Side-chain edits in a nanobody against a 4'-phosphopantetheinyl transferase domain

The target is a 4'-phosphopantetheinyl transferase domain-containing protein from Bacillota.

Target sequence: MKLYTINTEPLRILDIFETRIKELPEVRATKARGYRLAKDRALSLGAGLLLNQALRESGIDPVTAEFDATEGKKPRLTKHPDFHFSISHSEAFAILGVGDAPVGVDIEKISPVPLDIARQYFFKGEYTYLMALPEAQRTLGFYRLWTLKESFMKAVGLGFQLPLNQFEIIMTAPIQVKQQVNRHDYAFTEYQTLPDYCISSCEQL

Starting nanobody, numbered sequentially rather than by an antibody scheme: QVQLVESGGGLVQAGGSLRLSCAASGFNFIFARMYWYRQAPGKEREWVAAIGALSGSTEYADSVKGRFTISRDNAKNTVYLQMNSLKPEDTAVYYCYVFRDSDYWGQGTQVTVSA

In silico complex, binder last:
Amino acid sequence: MKLYTINTEPLRILDIFETRIKELPEVRATKARGYRLAKDRALSLGAGLLLNQALRESGIDPVTAEFDATEGKKPRLTKHPDFHFSISHSEAFAILGVGDAPVGVDIEKISPVPLDIARQYFFKGEYTYLMALPEAQRTLGFYRLWTLKESFMKAVGLGFQLPLNQFEIIMTAPIQVKQQVNRHDYAFTEYQTLPDYCISSCEQL
Amino acid sequence: QVQLVESGGGLVQAGGSLRLSCAASGFNFIFARMYWYRQAPGKEREWVAAIGALSGSTEYADSVKGRFTISRDNAKNTVYLQMNSLKPEDTAVYYCYVFRDSDYWGQGTQVTVSA
């Protein structure tokens, strides 16, 4: 699996946005222009630029690529079943994960969080893990669990909501998941490239 | 399947109030930043308000700041837009929106504000 990252802050500048959006197929350009906030436009454009880059590197023409974007389902390429991808963005950054098997990626900017959310929604063992951390590390631990859990959900990609308390991320080296959704095994990676963000990927083995 | 279903639109006189709801399903609602957009006839769709994941911070378009309040109920997987001091220029179809791996839009609910 390969992770692509783009800082979208420069894309918030209108002149840069109008120049770079011409690189997208018209359908994606229309999507990006549909956002009124400069931040949201830049994130949409950034994700589109990453997808174009990954498609070209895989020998797929972004202009002629055919997507099954059925509403409510994870988007996929209809003519390239081995090109698996996942998109996420948060604040200044967009990311794209690409692999030969199902993948999920998630990026979240770290910010203060009421940890009662983990008690209410996470698996019991995950909450116990958080409360065992030194207090100064609990917010980071929450966002690590959040991004790991989201990356797994995206990698599973079955178009249903899996309750967050129906599977458990095991915070070991390597990171593992205990789940009964399917018979597949999964590998996790955490990326330390952006200190104010948690970034996780999940790949079906 | 991701689904977003808006409700609560209708006809109201200027100065009145409405509360819109968006019921969400098919994704982990508590982790999602949720948005309200609107589209007046013949105009481009415009952002109205956003609420961050979890118990999330709120953001508003300048045109609605102080009059509209976005909120969420994570137990009900529902986001709300309380619209007070409505003006004729608030007349539009209001859409709930979320980004996951892709964009997902509701079908919208009509709000009409008469003079």
């Amino acid at each position: 699996m390969k992770l692509y990252t783009i800082n979208t802050e420069p894309l918030r500048i209108l002149d840069i946005f109008e120049t770079r959006i011409k690189e997208l197929p018209e359908v994606r350009a229309t999507k990006a222009r549909g956002y009124r906030l400069a931040k949201d436009r830049a994130l949409s454009l950034g994700a589109g630029l990453l997808l174009n880059q990954a498609l070209r590197e895989s020998g797929i023409d972004p202009v002629t690529a055919e997507f099954d974007a059925t509403e409510g389902k994870k988007p996929r390429l209809t003519k390239h079943p081995d090109f698996h991808f996942s998109i996420s963005h948060s604040e200044a950054f967009a990311i794209l994960g690409v692999g030969d098997a199902p993948v999920g990626v998630d990026i979240e900017k770290i910010s203060p969080v009421p940890l009662d959310i983990a008690r209410q929604y996470f698996f019991k063992g995950e909450y116990t893990y958080l409360m065992a951390l030194p207090e100064a590390q609990r917010t980071l631990g929450f966002y690590r669990l959040w991004t790991l859990k989201e990356s797994f959900m995206k990698a599973v990609g079955l178009g249903f909501q899996l309750p967050l308390n129906q599977f458990e991320i095991i915070m070991t080296a390597p990171i593992q998941v205990k789940q009964q959704v399917n018979r597949h095994d999964y590998a996790f990676t955490e990326y330390q490239t952006l200190p104010d963000y948690c970034i996780s990927s999940c790949e079906q083995l | 399947q991701v689904q977003l279903v808006e409700s609560g639109g209708g006809l109201v006189q200027a100065g009145g109030s409405l509360r819109l709801s968006c019921a969400a399903s098919g994704f982990n609602f508590i982790f999602a930043r949720m948005y309200w957009y609107r589209q007046a006839p013949g105009k481009e769709r415009e952002w109205v308000a956003a609420i961050g994941a979890l118990s999330g911070s709120t953001e508003y378009a300048d045109s609605v700041k102080g009059r509209f309040t976005i909120s969420r109920d994570n137990a009900k997987n529902t986001v709300y837009l309380q619209m007070n001091s409505l003006k004729p220029e608030d007349t539009a179809v209001y859409y709930c929106y979320v980004f996951r791996d892709s964009d997902y839009w509701g079908q919208g609910t009509q709000v009409t504000v008469s003079a």

However plausible they seem, all structures and binding effects here are computed, not measured.

The first candidate makes S55Q in CDR2 and R100G and S102Y in CDR3. S55 and S102 only graze the target, while R100 forms a salt bridge with target E150. Introduced into the binder, these edits leave predicted affinity about the same and are not kept. G100 gives up the bridge and Y102 settles against target G72, K73 and K74, so loss and gain may cancel.

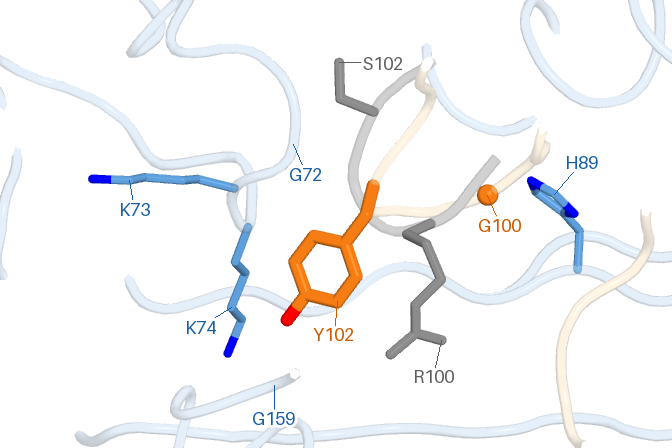
S102Y and R100G near target G72, K73, K74 and H89, with old side chains gray, new ones orange and target residues blue. The close-ups each come from a single predicted structure, whose polar contacts are dashed; the discussion ignores those that don't recur across predictions.

Next come L54I and F99Y. L54 sits among the target's hydrophobic V113, I117, F142 and W146, and F99 rests on target H89. For this variant, the modelled interface binds much as before, and the starting design stays. Both replacements keep the same partners, as suits such conservative changes.

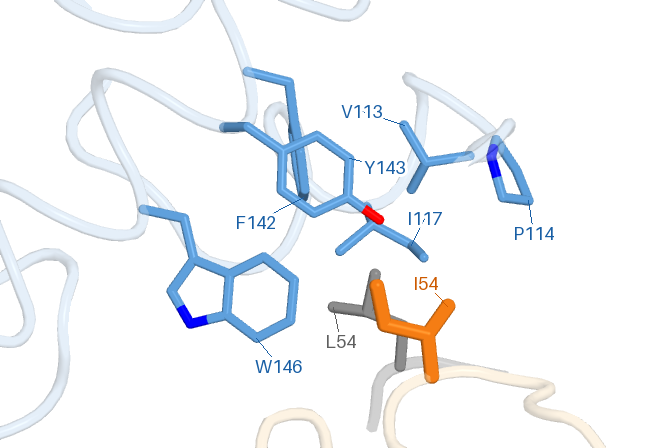
L54I among target V113, I117, F142 and W146.

The third candidate pairs F27Y in CDR1 with S102T. F27 has no stable partner, and S102 brushes target P75. Relative to the starting design, the pair strengthens the predicted association, and both edits are carried forward. Y27 lies against target F160, Q161 and P163, with a main-chain hydrogen bond to F160, while T102 meets target G72 and K73. Binder N28 and F29 also engage the target's 160–164 loop, which may explain the gain, though neither edit is tested alone.

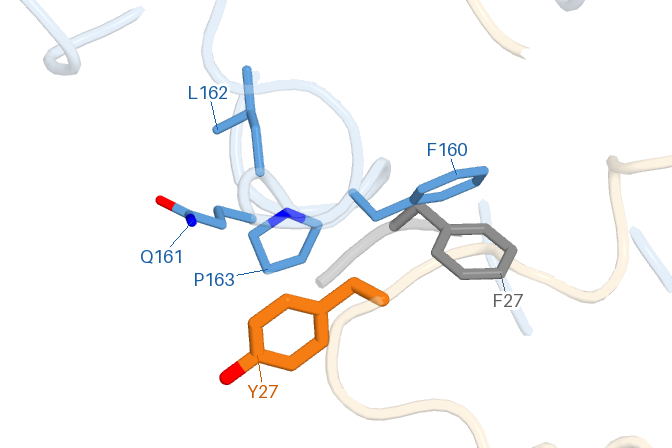
F27Y beside target F160, Q161, L162 and P163.

D101E lengthens an acidic CDR3 side chain lying against target K74 and K154. Should this edit be made, recognition of the target is expected to improve, so it is kept. E101 retains both lysines and adds a hydrogen bond to target S86. The extra methylene probably gives the carboxylate better reach in this positively charged spot.

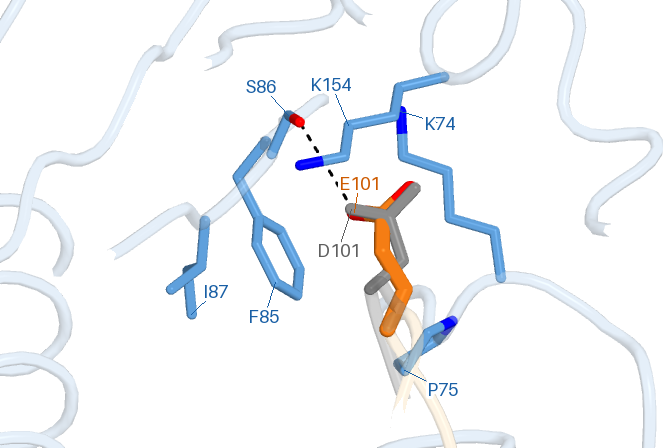
D101E with target K74, S86 and K154.

The fifth candidate combines Y35F, A53L and Y104M. Binder Y35 skims target D40, A53 contacts target W146, and Y104 lies on target G72 and F160. The predicted consequence for complex formation is a loss, and the edits are dropped. F35 moves closer against D40, but L53 leaves W146 and M104 keeps only F160. Leucine may be too bulky at 53, and methionine may cover less than the ring did.

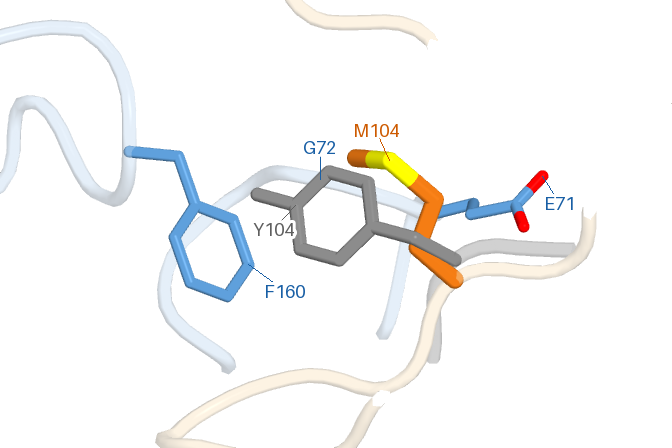
Y104M near target E71, G72 and F160.

Y27F, Y35W and Y97W exchange aromatic residues. Y27 holds the target's 160–164 loop, binder Y35 is near target D40, and Y97 hydrogen-bonds to the target's own Y35. Our model suggests that these edits greatly hinder recognition, and they are discarded. F27 lets go of the loop, and W97 touches target Y35 without the hydrogen bond. The missing hydroxyls or the added bulk could be responsible.

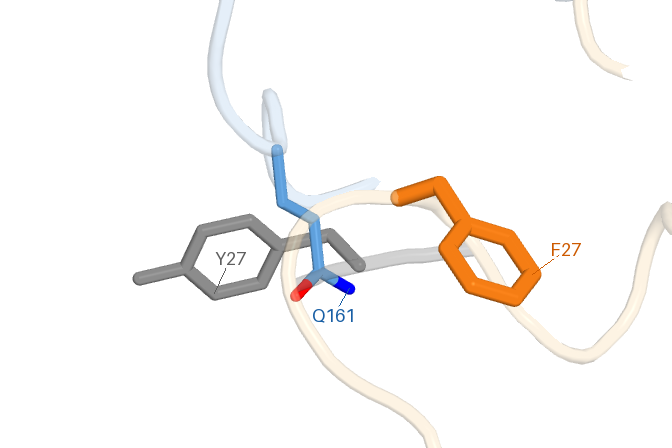
Y27F near target Q161.

Y104A removes the CDR3 ring that covers target G72 and F160. Introduced alone, it lowers predicted affinity and is not kept. A104 makes no lasting contact, the binder shifts, and Y27 loses its main-chain bond to target F160. The ring probably helps to seat the whole nanobody.

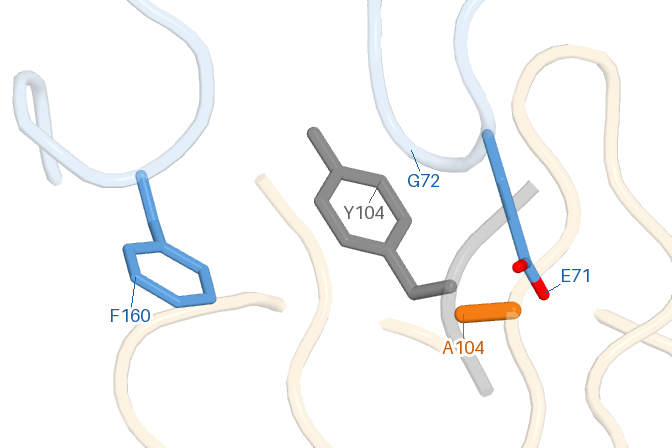
Y104A near target E71, G72 and F160.

The eighth candidate carries F31I, R33H and T102Y. In CDR1, F31 nestles among target I117, Y121, F122, W146 and L164, and R33 pairs with target D40, though close to the like charge of K39. T102 touches target G72. For this variant, the modelled interface binds far worse, and the edits are set aside. I31 reaches only W146 and F160, and H33 has no steady partner. Y102 spreads widely over the target's 69–75 loop, but apparently cannot make up for those losses.

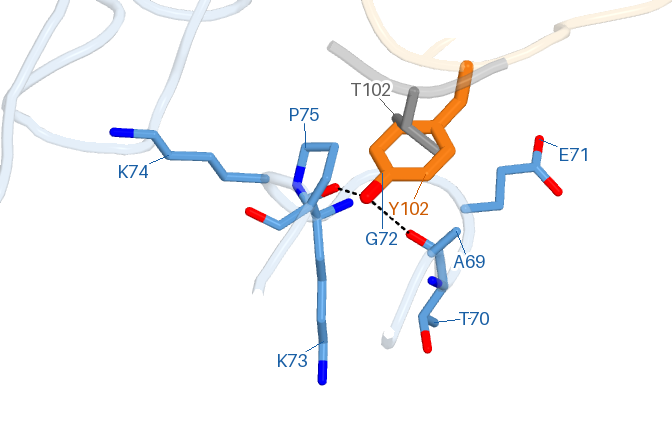
T102Y along the target loop from A69 to P75.

I30V, S55N and R100Y come next. I30 lies on target I117 and Y121, S55 has no regular contact, and R100 bridges to target E150 while touching F160. Relative to the best design so far, the edits strengthen the predicted association, and all are carried forward. V30 keeps its partners and N55 grazes target P114. Y100 hydrogen-bonds to E150 and lies against target K154, G159 and F160, while binder N28 takes over the main-chain bond to F160. A ring offering both a polar tip and a broad face is the likeliest contributor, though it is not isolated.

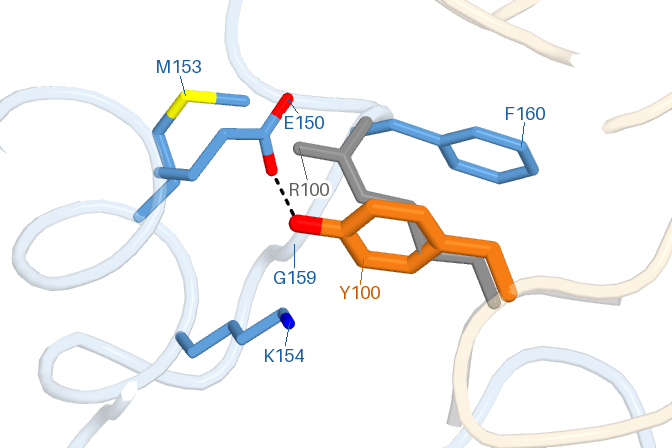
R100Y among target E150, K154, G159 and F160.

The tenth candidate makes Y100F and D103N. Y100 hydrogen-bonds to target E150, and D103 forms a salt bridge with target R36. Should both edits be made, recognition is expected to deteriorate, so neither is kept. F100 preserves the packing but has no hydroxyl, and neutral N103 loses R36. Either missing polar interaction could account for the decline.

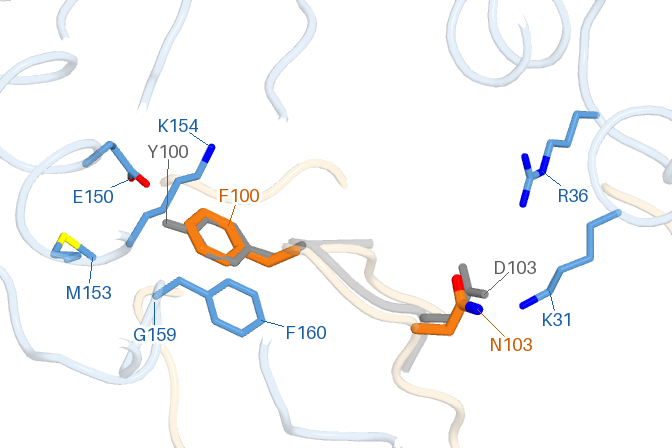
Y100F and D103N with target R36, E150, K154 and F160.

F31L, E101M and T102Q alter the ring in the target's hydrophobic pocket, the acid between target K74 and K154, and a threonine now against target E71. The computed consequence for complex formation is a large loss, and the edits are dropped. L31 leaves target I117, Y121, F122 and F142, and M101 leaves K154, although Q102 gains a hydrogen bond to the backbone of target K73. A poorly filled pocket and a missing negative charge are both plausible causes.

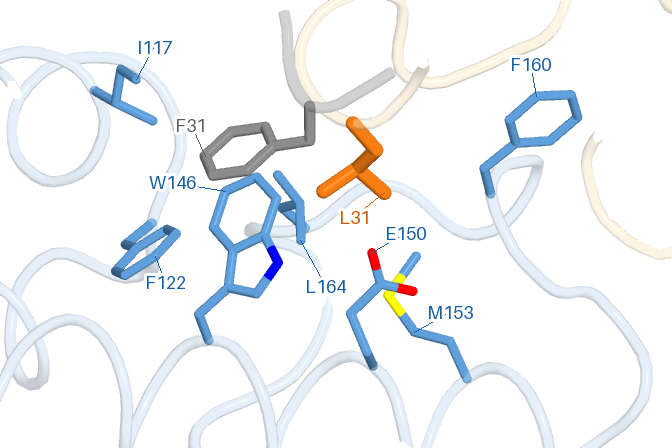
F31L with target I117, F122, W146, M153 and L164.

Y100H replaces the tyrosine bonded to target E150. Our model suggests that it has little effect on recognition, and the tyrosine stays. H100 also hydrogen-bonds to E150 and still meets target K154, G159 and F160. A smaller ring seems sufficient if it can donate that bond.

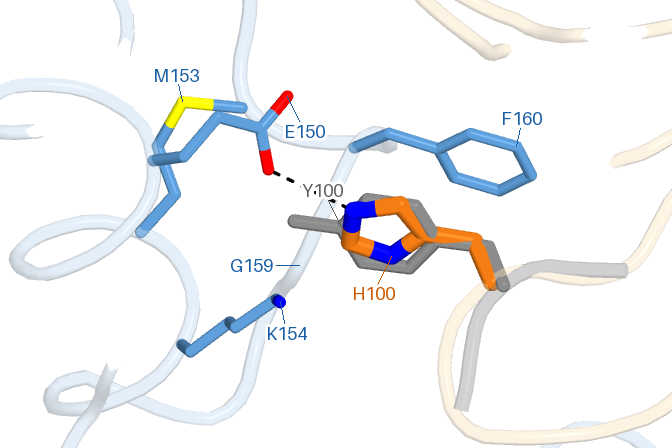
Y100H among target E150, K154, G159 and F160.

The thirteenth candidate joins Y35M, Y100R and D103E. Binder Y35 now hydrogen-bonds to target D40, Y100 to target E150, and D103 pairs with target R36. Introduced together, the edits compromise predicted affinity and are not retained. R100 restores the salt bridge to E150 but loses K154, M35 cannot replace the hydroxyl, and E103 leaves R36. Keeping a charge does not ensure keeping its partner, probably because side-chain length matters too.

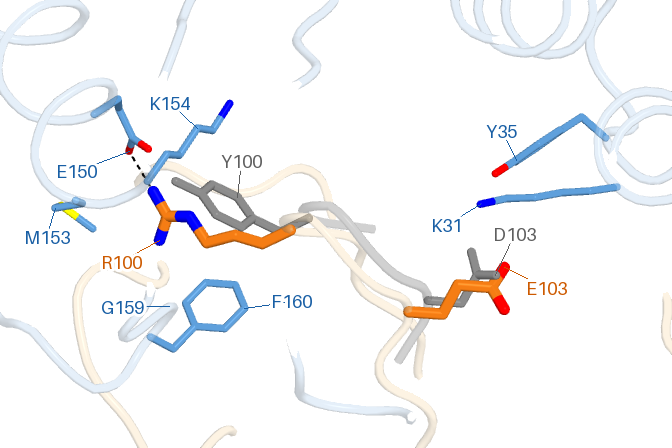
Y100R and D103E with target K31, Y35, E150 and F160.

G26D, Y35Q and L54I change a CDR1 glycine grazing target Q161, the tyrosine bonded to target D40, and the leucine in the hydrophobic patch. For this variant, the modelled interface binds far worse, and the edits are discarded. D26 presses on Q161, Q35 keeps the hydrogen bond, and I54 trades target I117 for P114. Binder Y27, N28 and Y104 all lose interactions with target F160. Since L54I was tolerated earlier, losing the flexible glycine or the ring at 35 is more suspect.

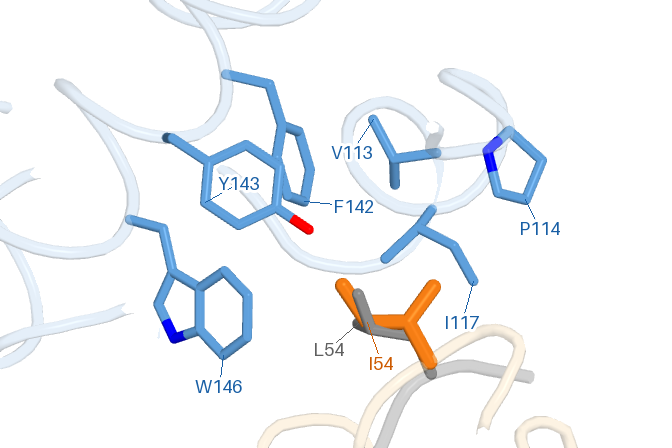
L54I with target V113, P114, I117, F142 and W146.

Y27G and F31Y change the CDR1 rings on target F160 and in the hydrophobic pocket. Relative to the best design so far, they greatly weaken the predicted association and are dropped. G27 only brushes the loop, while Y31 leaves target I117, Y121, F122 and F142 and lies toward E150 and M153. The pocket may have no place for a hydroxyl, though removing the ring at 27 could matter as much.

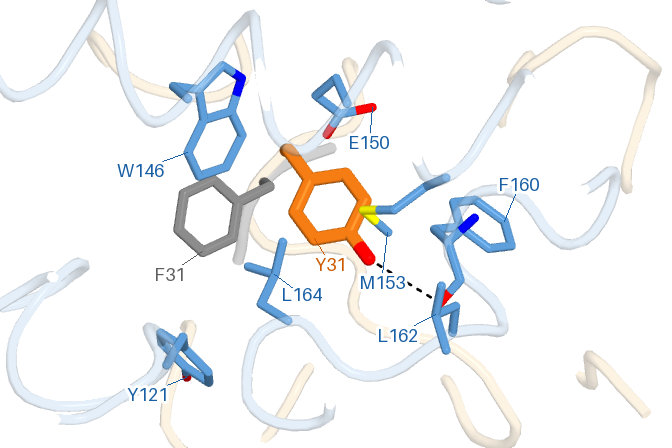
F31Y with target Y121, W146, E150, M153 and L164.

Another candidate pairs Y27R with N55Q. Y27 rests on target F160, and N55 just reaches target P114. Should these edits be made, recognition is expected to deteriorate sharply, so they are not kept. Q55 meets P114 more fully, but R27 turns to target Y121, and binder N28 loses its hydrogen bonds to F160. As S55Q appeared earlier without evident harm, the disturbed CDR1 is the likelier cause.

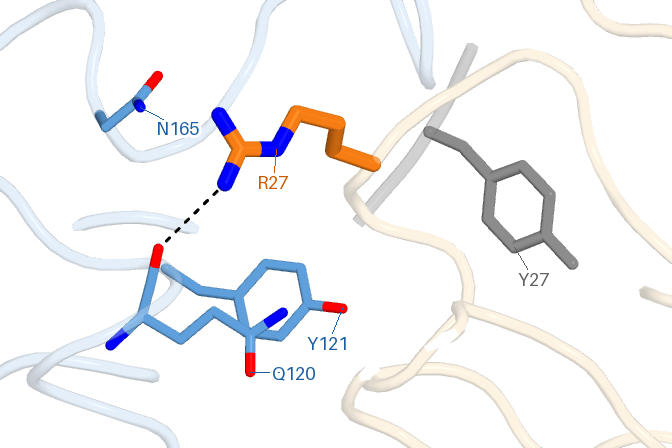
Y27R near target Q120, Y121 and N165.

The best design overall is the ninth candidate, which carries F27Y, I30V, S55N, R100Y, D101E and S102T. It is predicted to bind far better than the start, with a confidently modelled interface.

Its sequence: QVQLVESGGGLVQAGGSLRLSCAASGYNFVFARMYWYRQAPGKEREWVAAIGALNGSTEYADSVKGRFTISRDNAKNTVYLQMNSLKPEDTAVYYCYVFYETDYWGQGTQVTVSA

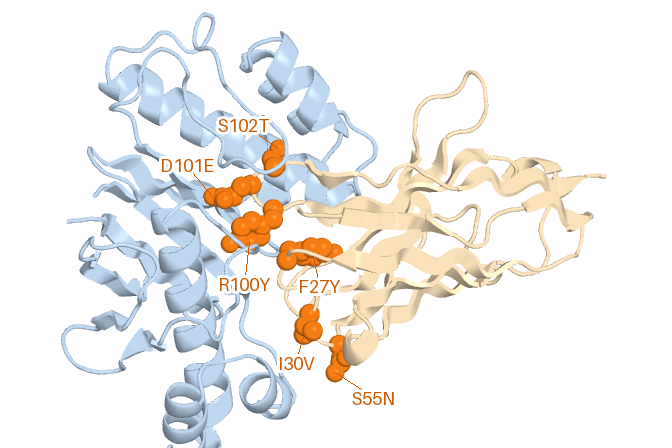
The whole final complex, with the target pale blue, the binder pale orange and side chains that differ from the start as orange spheres.

The predictions favor a binder that fills the target's hydrophobic surface around I117, F122, F142 and W146 with F31, supported by V30 and L54, and surrounds target F160 with Y27, N28 and Y104. They also favor a hydrogen-bonding ring at 100, tyrosine or histidine, facing target E150, glutamate at 101 between target K74 and K154, aspartate at 103 for target R36, and tyrosine at 35 for target D40. They disfavor trimming Y104 to alanine and, on evidence from combined edits only, replacing Y27, F31, Y35 or D103. Extra contacts at 55 or 102 do not appear to compensate when those anchors are lost.